# Mutating a minibinder against a Streptomyces YncE family protein

The target is a YncE family protein from Streptomyces.

Target sequence: MTPDGRRLYVTDQLGTVSVVDTATGKVTGGPIPVGWHPKDVAVSPDGRRAYVTGEGSDSLSVIDTSTNKVTDTIYVHQPTRIALTPDGRHAWITQFWGGLVWVIDF

Starting binder sequence: SPPGGRRIYAVDFGLKKPDDEVTEADILASVDAFIRNAKRAAREHGLTADDVATGIGYMAAHFAELAERNRVPLTEAQLAERMRELVAQ

The predicted pose of the binder on its target:
């Protein structure tokens, strides 16, 4: 969810992200193509970026929330869930398997 | 941001079992390993106390899910409190 509570970035099983207006429940953006088997989405504290884990594609997709386009794709092995730090400078991402968590410096 | 873009590194918590074969002892050992290795990563990579607190909250939920799946009587709140205690040591 964006910091202002107005938009949700929602994954689907077909490898896209849709944008939902929280007041209406309507899709207002997307489908945004991301990596295979997206698992989680985190929105930056300033609302400018959304990060999507693609477990099946070993990817973290970076979406510019003003354009709803993927602007960067970062290799992360088997990512599942993601949490951003309060300043948005780091993320903690679980790997699907293997007893570790990834930390990314943005 | 660092030159070359971003750094990616692992914090190992040592759990090498299928999610449905995890014991209470495994979870407690993984909590200890996570905190030990997270503290080292914070020193090496410049994570702030707030950055580590984010990791604690995230991993407490993760370990609580494992506990629930395996009928281990450890709650998210108990796990988070244990991790905060370990960080303070």

All structures and binding changes here are computed predictions, not measurements.

## Round 1: p.Ala10Ser

The predicted effect of p.Ala10Ser on binding is neutral. In the binder's first strand, alanine and serine both rest against the target's Leu100 and Trp102, and the added hydroxyl finds no hydrogen-bond partner on the target. The starting design stays.

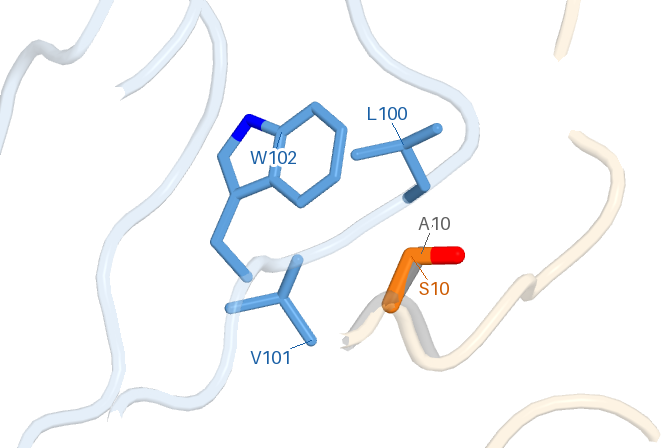
Binder mutation p.Ala10Ser near the target's Leu100 and Trp102, with the old side chain gray, the new one orange and target residues blue. Each close-up shows one of several predicted models, with close polar atoms joined by dashes; the text follows the consensus of the predictions, so the two can differ.

## Round 2: p.Arg7Lys

The p.Arg7Lys variant is predicted to bind about as well as the starting design. Lysine loses arginine's salt bridge to the target's Asp105 but keeps the backbone hydrogen bond to it, suggesting that the salt bridge adds little. Arg7 stays.

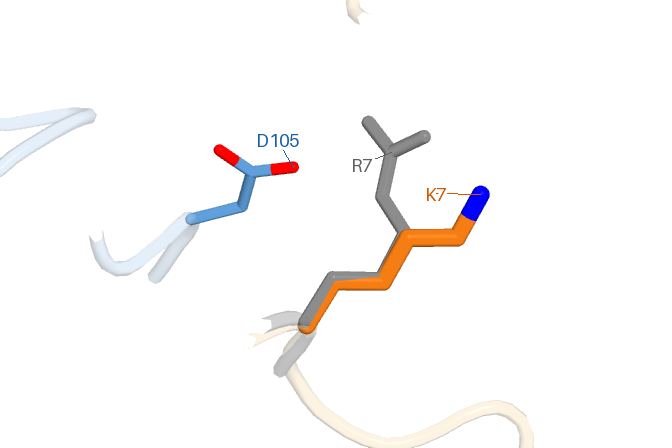
Binder mutation p.Arg7Lys beside the target's Asp105.

## Round 3: p.Val11Lys

Swap in p.Val11Lys and predicted binding becomes far weaker. The binder's Val11 pairs its backbone with the target's Val101 and lies against that side chain. With lysine, no reliable complex emerges, probably because a charge is costly in this nonpolar spot. Val11 stays.

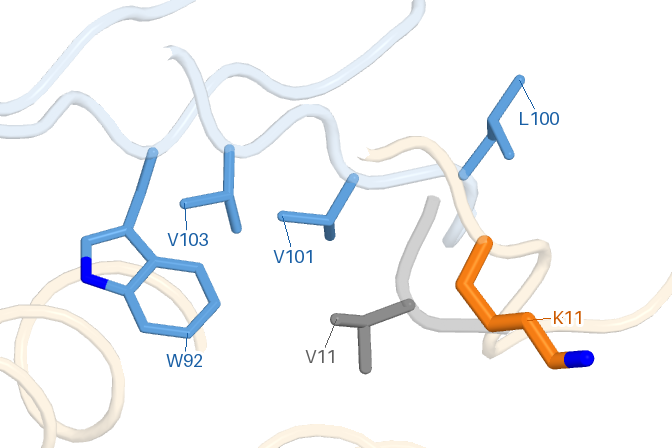
Binder mutation p.Val11Lys near the target's Trp92, Val101 and Val103.

## Round 4: p.Phe34Ala and p.Glu65Asp

Together, p.Phe34Ala and p.Glu65Asp receive a strongly unfavorable prediction. Phe34, in the binder's first helix, covers the target's Trp92 and Val101, while Glu65, in the second, forms a salt bridge with the target's Arg81. The variant cannot be placed with confidence. Lost hydrophobic bulk or a shorter acid could be responsible, and neither mutation is kept.

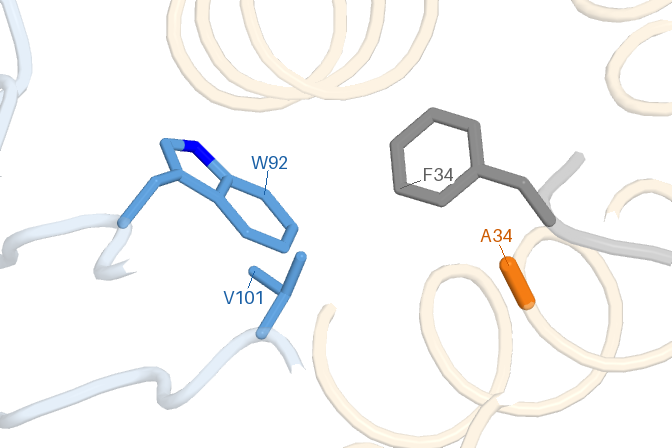
Binder mutation p.Phe34Ala beside the target's Trp92 and Val101.

## Round 5: p.Phe13Pro and p.Val52Glu

The variant with p.Phe13Pro and p.Val52Glu is predicted to bind far worse, and its placement is uncertain. The binder's loop residue Phe13 contacts the target's Gly99 and Leu100, with a backbone hydrogen bond to Gly99; its Val52 only grazes the target's Trp92. Proline lacks both an aromatic ring and an amide hydrogen, and glutamate adds a charge, so either could be at fault. Both are dropped.

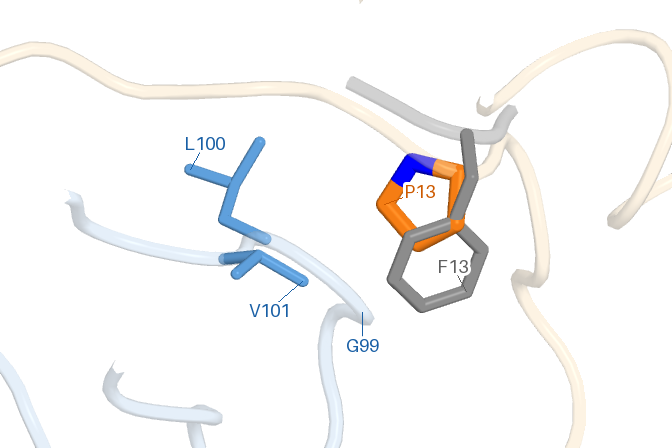
Binder mutation p.Phe13Pro near the target's Gly99 and Leu100.

## Round 6: p.Arg7Glu

With p.Arg7Glu, predicted binding matches that of the starting design. The salt bridge to the target's Asp105 gives way to neighboring negative charges, yet the backbone hydrogen bond survives. Taken with the lysine result, this suggests that the backbone matters more here than the charge. Arg7 stays.

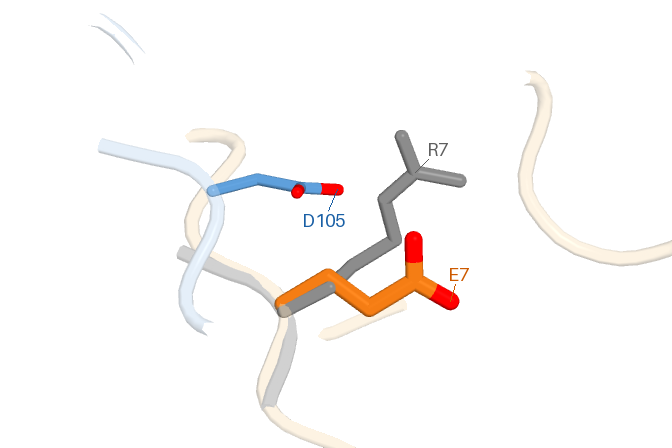
Binder mutation p.Arg7Glu beside the target's Asp105.

## Round 7: p.Ala10Pro

For p.Ala10Pro, the computed call is favorable. Proline keeps alanine's contact with the target's Trp102 but loses Leu100, while the binder's adjacent Tyr9 now touches and hydrogen-bonds to the target's Asp105. Position 10 makes no backbone hydrogen bond to the target, so proline may stiffen the strand without disturbing its pairing, which serine would not do. This becomes the best design so far.

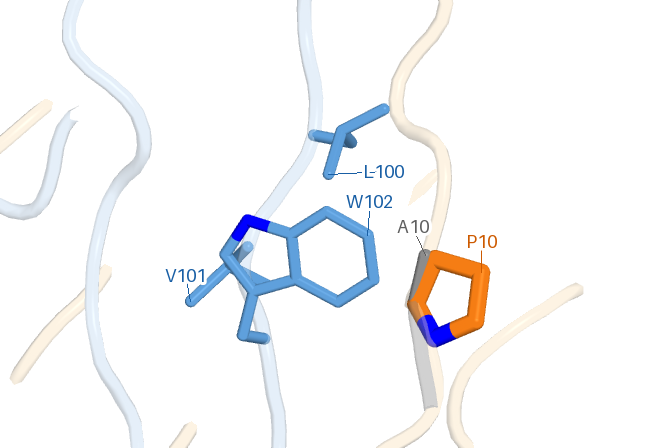
Binder mutation p.Ala10Pro near the target's Leu100 and Trp102.

## Round 8: p.His62Phe

The p.His62Phe variant is expected to bind about as well as the best design so far. In the binder's second helix, phenylalanine sits against the target's Thr94, which histidine only brushes. Elsewhere, the binder's Pro10 gains the target's Leu100 and its Tyr58 loses Val101, perhaps an even trade. His62 stays.

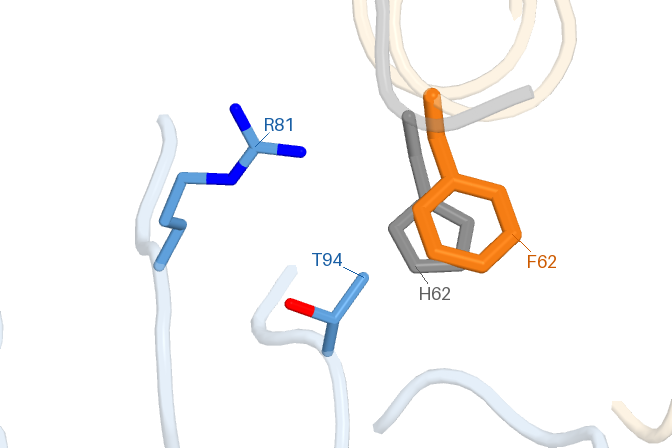
Binder mutation p.His62Phe near the target's Arg81 and Thr94.

## Round 9: p.Phe13Ser and p.Thr54Asn

Introduce p.Phe13Ser and p.Thr54Asn, and predicted binding falls sharply. Beforehand, the binder's Phe13 lies against the target's Gly99 and Leu100, and its Thr54 against Thr85 and Trp92. Afterward there is no dependable bound structure. Both replacements remove nonpolar surface, a plausible cause that cannot be assigned to either alone. Both are discarded.

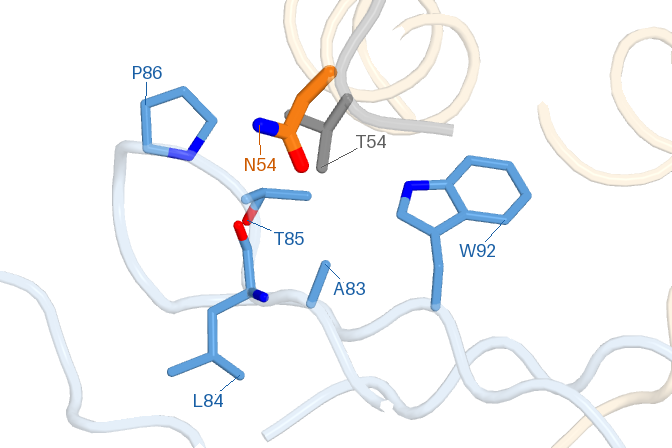
Binder mutation p.Thr54Asn near the target's Ala83, Thr85 and Trp92.

## Round 10: p.Asp19Tyr

The prediction for p.Asp19Tyr is neutral. The binder's loop residue Asp19 has no lasting target contact, whereas tyrosine reaches the target's Phe96 and Trp97 and hydrogen-bonds to the Gly98 backbone. Losses may offset this: the binder's Lys16 gives up its bond to Gly98, and its Tyr58 loses the target's Val101 and the bond to the Thr94 backbone. Asp19 stays.

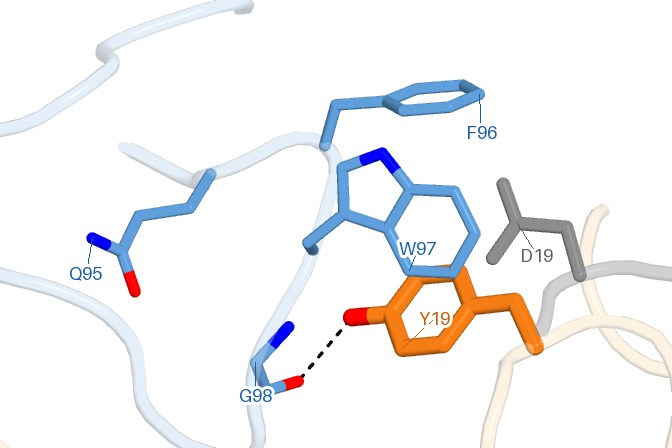
Binder mutation p.Asp19Tyr near the target's Phe96, Trp97 and Gly98.

## Round 11: p.Tyr9Leu and p.His62Phe

The variant combining p.Tyr9Leu and p.His62Phe is predicted to bind worse. Leucine preserves the strand's backbone pairing with the target's Val103, but loses tyrosine's packing against Val103 and Asp105 and its hydrogen bond to Asp105. The binder's Phe62 again meets the target's Thr94. Since p.His62Phe alone is neutral on this same design, losing tyrosine is the likelier cause. Neither is kept.

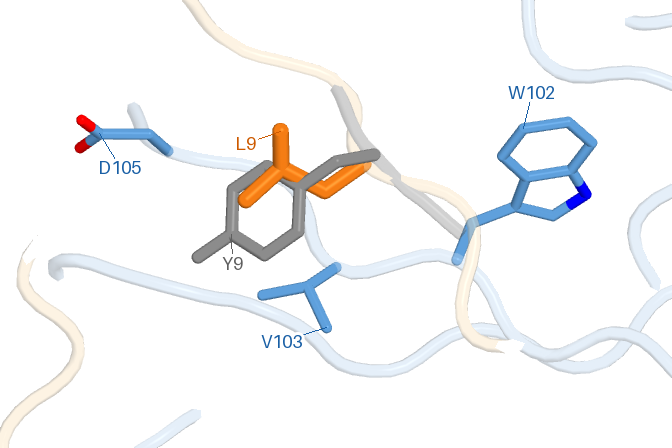
Binder mutation p.Tyr9Leu near the target's Val103 and Asp105.

## Round 12: p.Phe13Ile

Swap in p.Phe13Ile and the design becomes a weaker binder in the model. Isoleucine keeps the backbone bond to the target's Gly99 but no longer reaches Leu100. Contacts shift elsewhere too, with the binder's Tyr9 losing the target's Asp105 and its Val11 losing packing against Val101. Hydrophobicity alone seems insufficient; the ring's shape probably matters, consistent with the proline and serine variants. Phe13 stays.

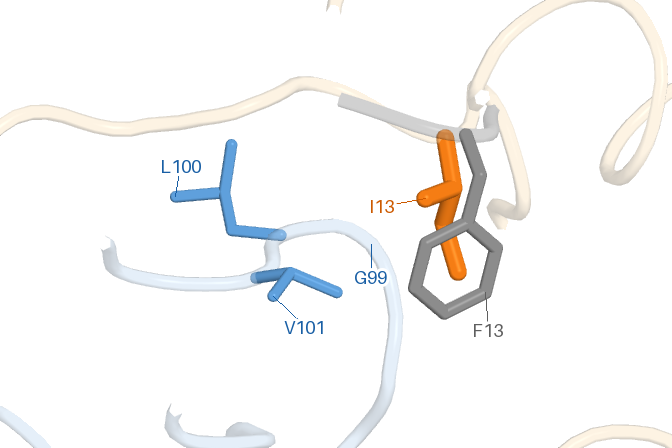
Binder mutation p.Phe13Ile near the target's Gly99 and Leu100.

## Round 13: p.Val11Ile and p.Tyr58Ile

The computed call on p.Val11Ile with p.Tyr58Ile is strongly favorable. The binder's Ile11 keeps valine's backbone pairing and its contacts with the target's Trp92 and Val101, and extends to Val103. In the second helix, Ile58 gives up tyrosine's hydrogen bonds to the target's Arg81 and Thr94, along with its Val101 contact. It still lies against Arg81, Ala83, Trp92 and Thr94, and adds Ile82.

Elsewhere, the binder's Pro10, Asp19 and Thr54 gain the target's Leu100, Trp97 and Ala83, respectively, while its Tyr9 and Lys16 lose their hydrogen bonds to Asp105 and Gly98. A closer nonpolar fit may outweigh the lost bonds, though neither isoleucine can be credited alone. Both enter the best design so far.

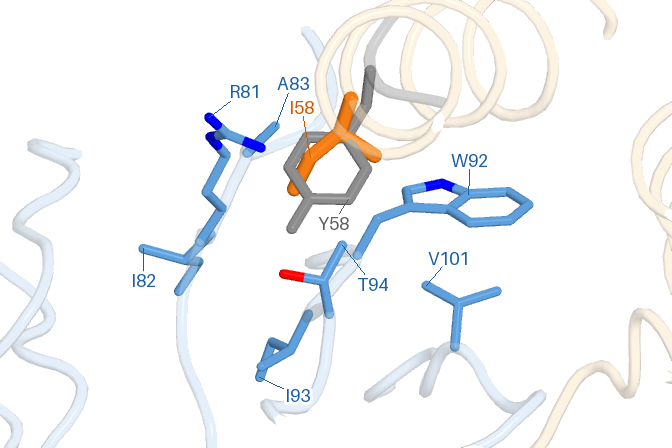
Binder mutation p.Tyr58Ile among the target's Arg81, Ile82, Ala83, Trp92 and Thr94.

## Round 14: p.Asp19Tyr

On this background, the p.Asp19Tyr variant is predicted to bind about as well as the best design so far. Aspartate already touches the target's Trp97; tyrosine adds Phe96 and Gly98, including a hydrogen bond to the Gly98 backbone. The contacts do not explain the absence of a gain. Asp19 stays.

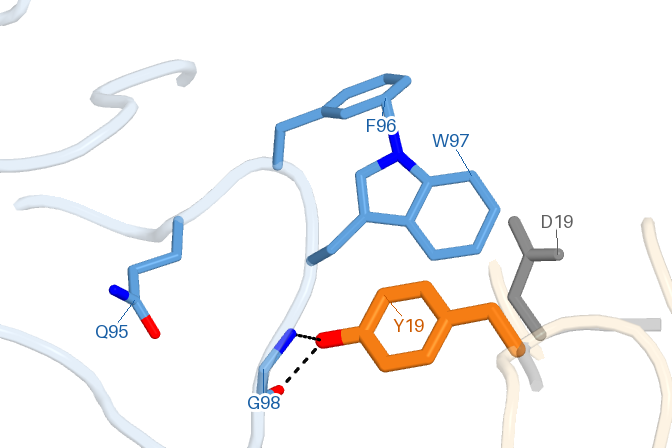
Binder mutation p.Asp19Tyr beside the target's Phe96, Trp97 and Gly98.

## Round 15: p.His62Phe

Add p.His62Phe and expected binding remains about the same. Histidine now sits against the target's Thr94 itself, so phenylalanine seems merely to substitute one ring for another. His62 stays.

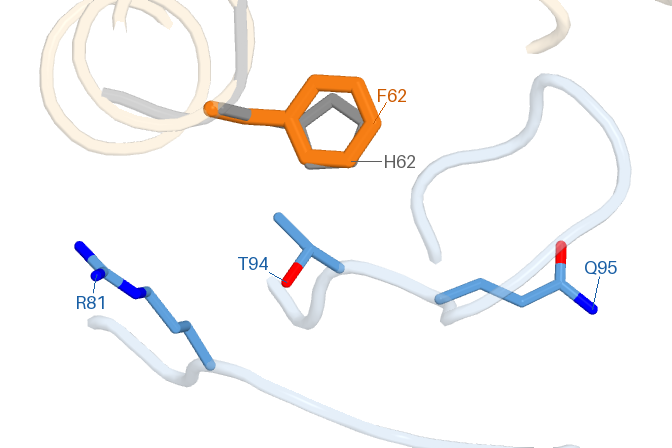
Binder mutation p.His62Phe near the target's Arg81, Thr94 and Gln95.

## Round 16: p.His62Phe and p.Glu81Arg

The pair p.His62Phe and p.Glu81Arg is computed to be neutral. The binder's position 62 keeps its contact with the target's Thr94. Its position 81, in the third helix, has no persistent target contact with either charge, which probably explains why reversal is tolerated. Neither is adopted.

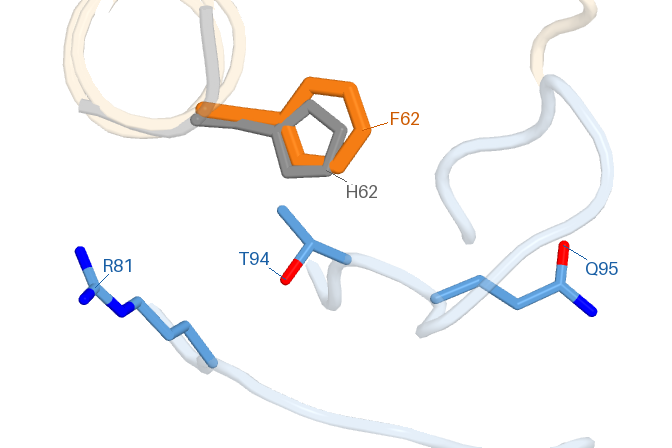
Binder mutation p.His62Phe beside the target's Arg81 and Thr94.

## Round 17: p.Ala38Leu

The p.Ala38Leu variant is predicted to bind about as well as the best design so far. From the binder's first helix, leucine reaches the target's Trp92, which alanine does not. Nearby, the binder's Asp51 takes over contact with the target's His90 from Leu47. Trp92 already has several partners, so another may add little. Ala38 stays.

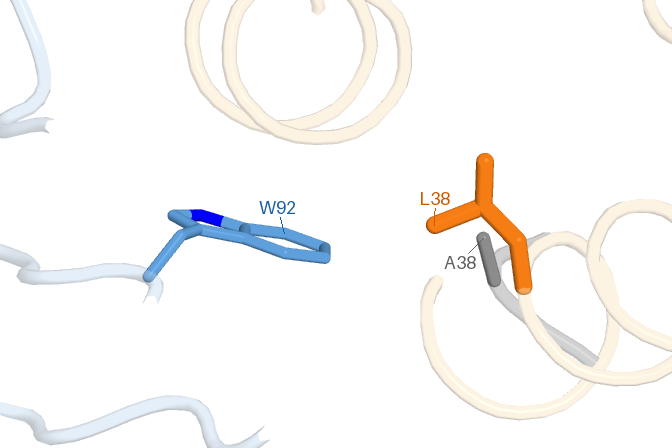
Binder mutation p.Ala38Leu beside the target's Trp92.

## The resulting design

The best design overall carries p.Ala10Pro, p.Val11Ile and p.Tyr58Ile. It is predicted to bind far better than the starting design, with a confidently modelled interface.

Final binder sequence: SPPGGRRIYPIDFGLKKPDDEVTEADILASVDAFIRNAKRAAREHGLTADDVATGIGIMAAHFAELAERNRVPLTEAQLAERMRELVAQ

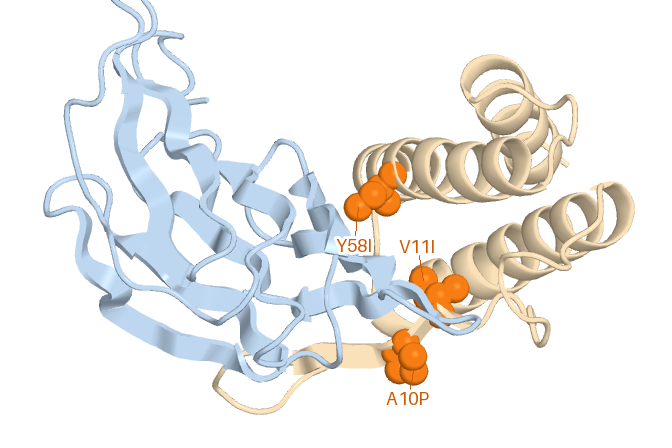
The whole final complex, with the target pale blue, the binder pale orange and side chains that differ from the start as orange spheres.

## What this target wants

The predictions favor a binder that pairs its backbone, through positions 7, 9, 11 and 13, with the target's Asp105, Val103, Val101 and Gly99. Along this stretch they favor tyrosine at 9, proline at 10 against the target's Leu100 and Trp102, a branched hydrophobic residue at 11, and phenylalanine at 13.

They also favor nonpolar cover for the surface around the target's Ala83, Trp92 and Val101. The binder's Ile11 and Ile58 supply this as a pair, alongside Phe34 and Thr54, whose individual importance remains unresolved because each is changed only with another residue.

The predictions argue against lysine at binder position 11, and against trading the aromatic rings at 13 and probably 9 for aliphatic side chains. Charge at binder positions 7 and 81 makes little difference, and the larger side chains tried at 19, 38 and 62 bring no predicted gain, even where they add contacts.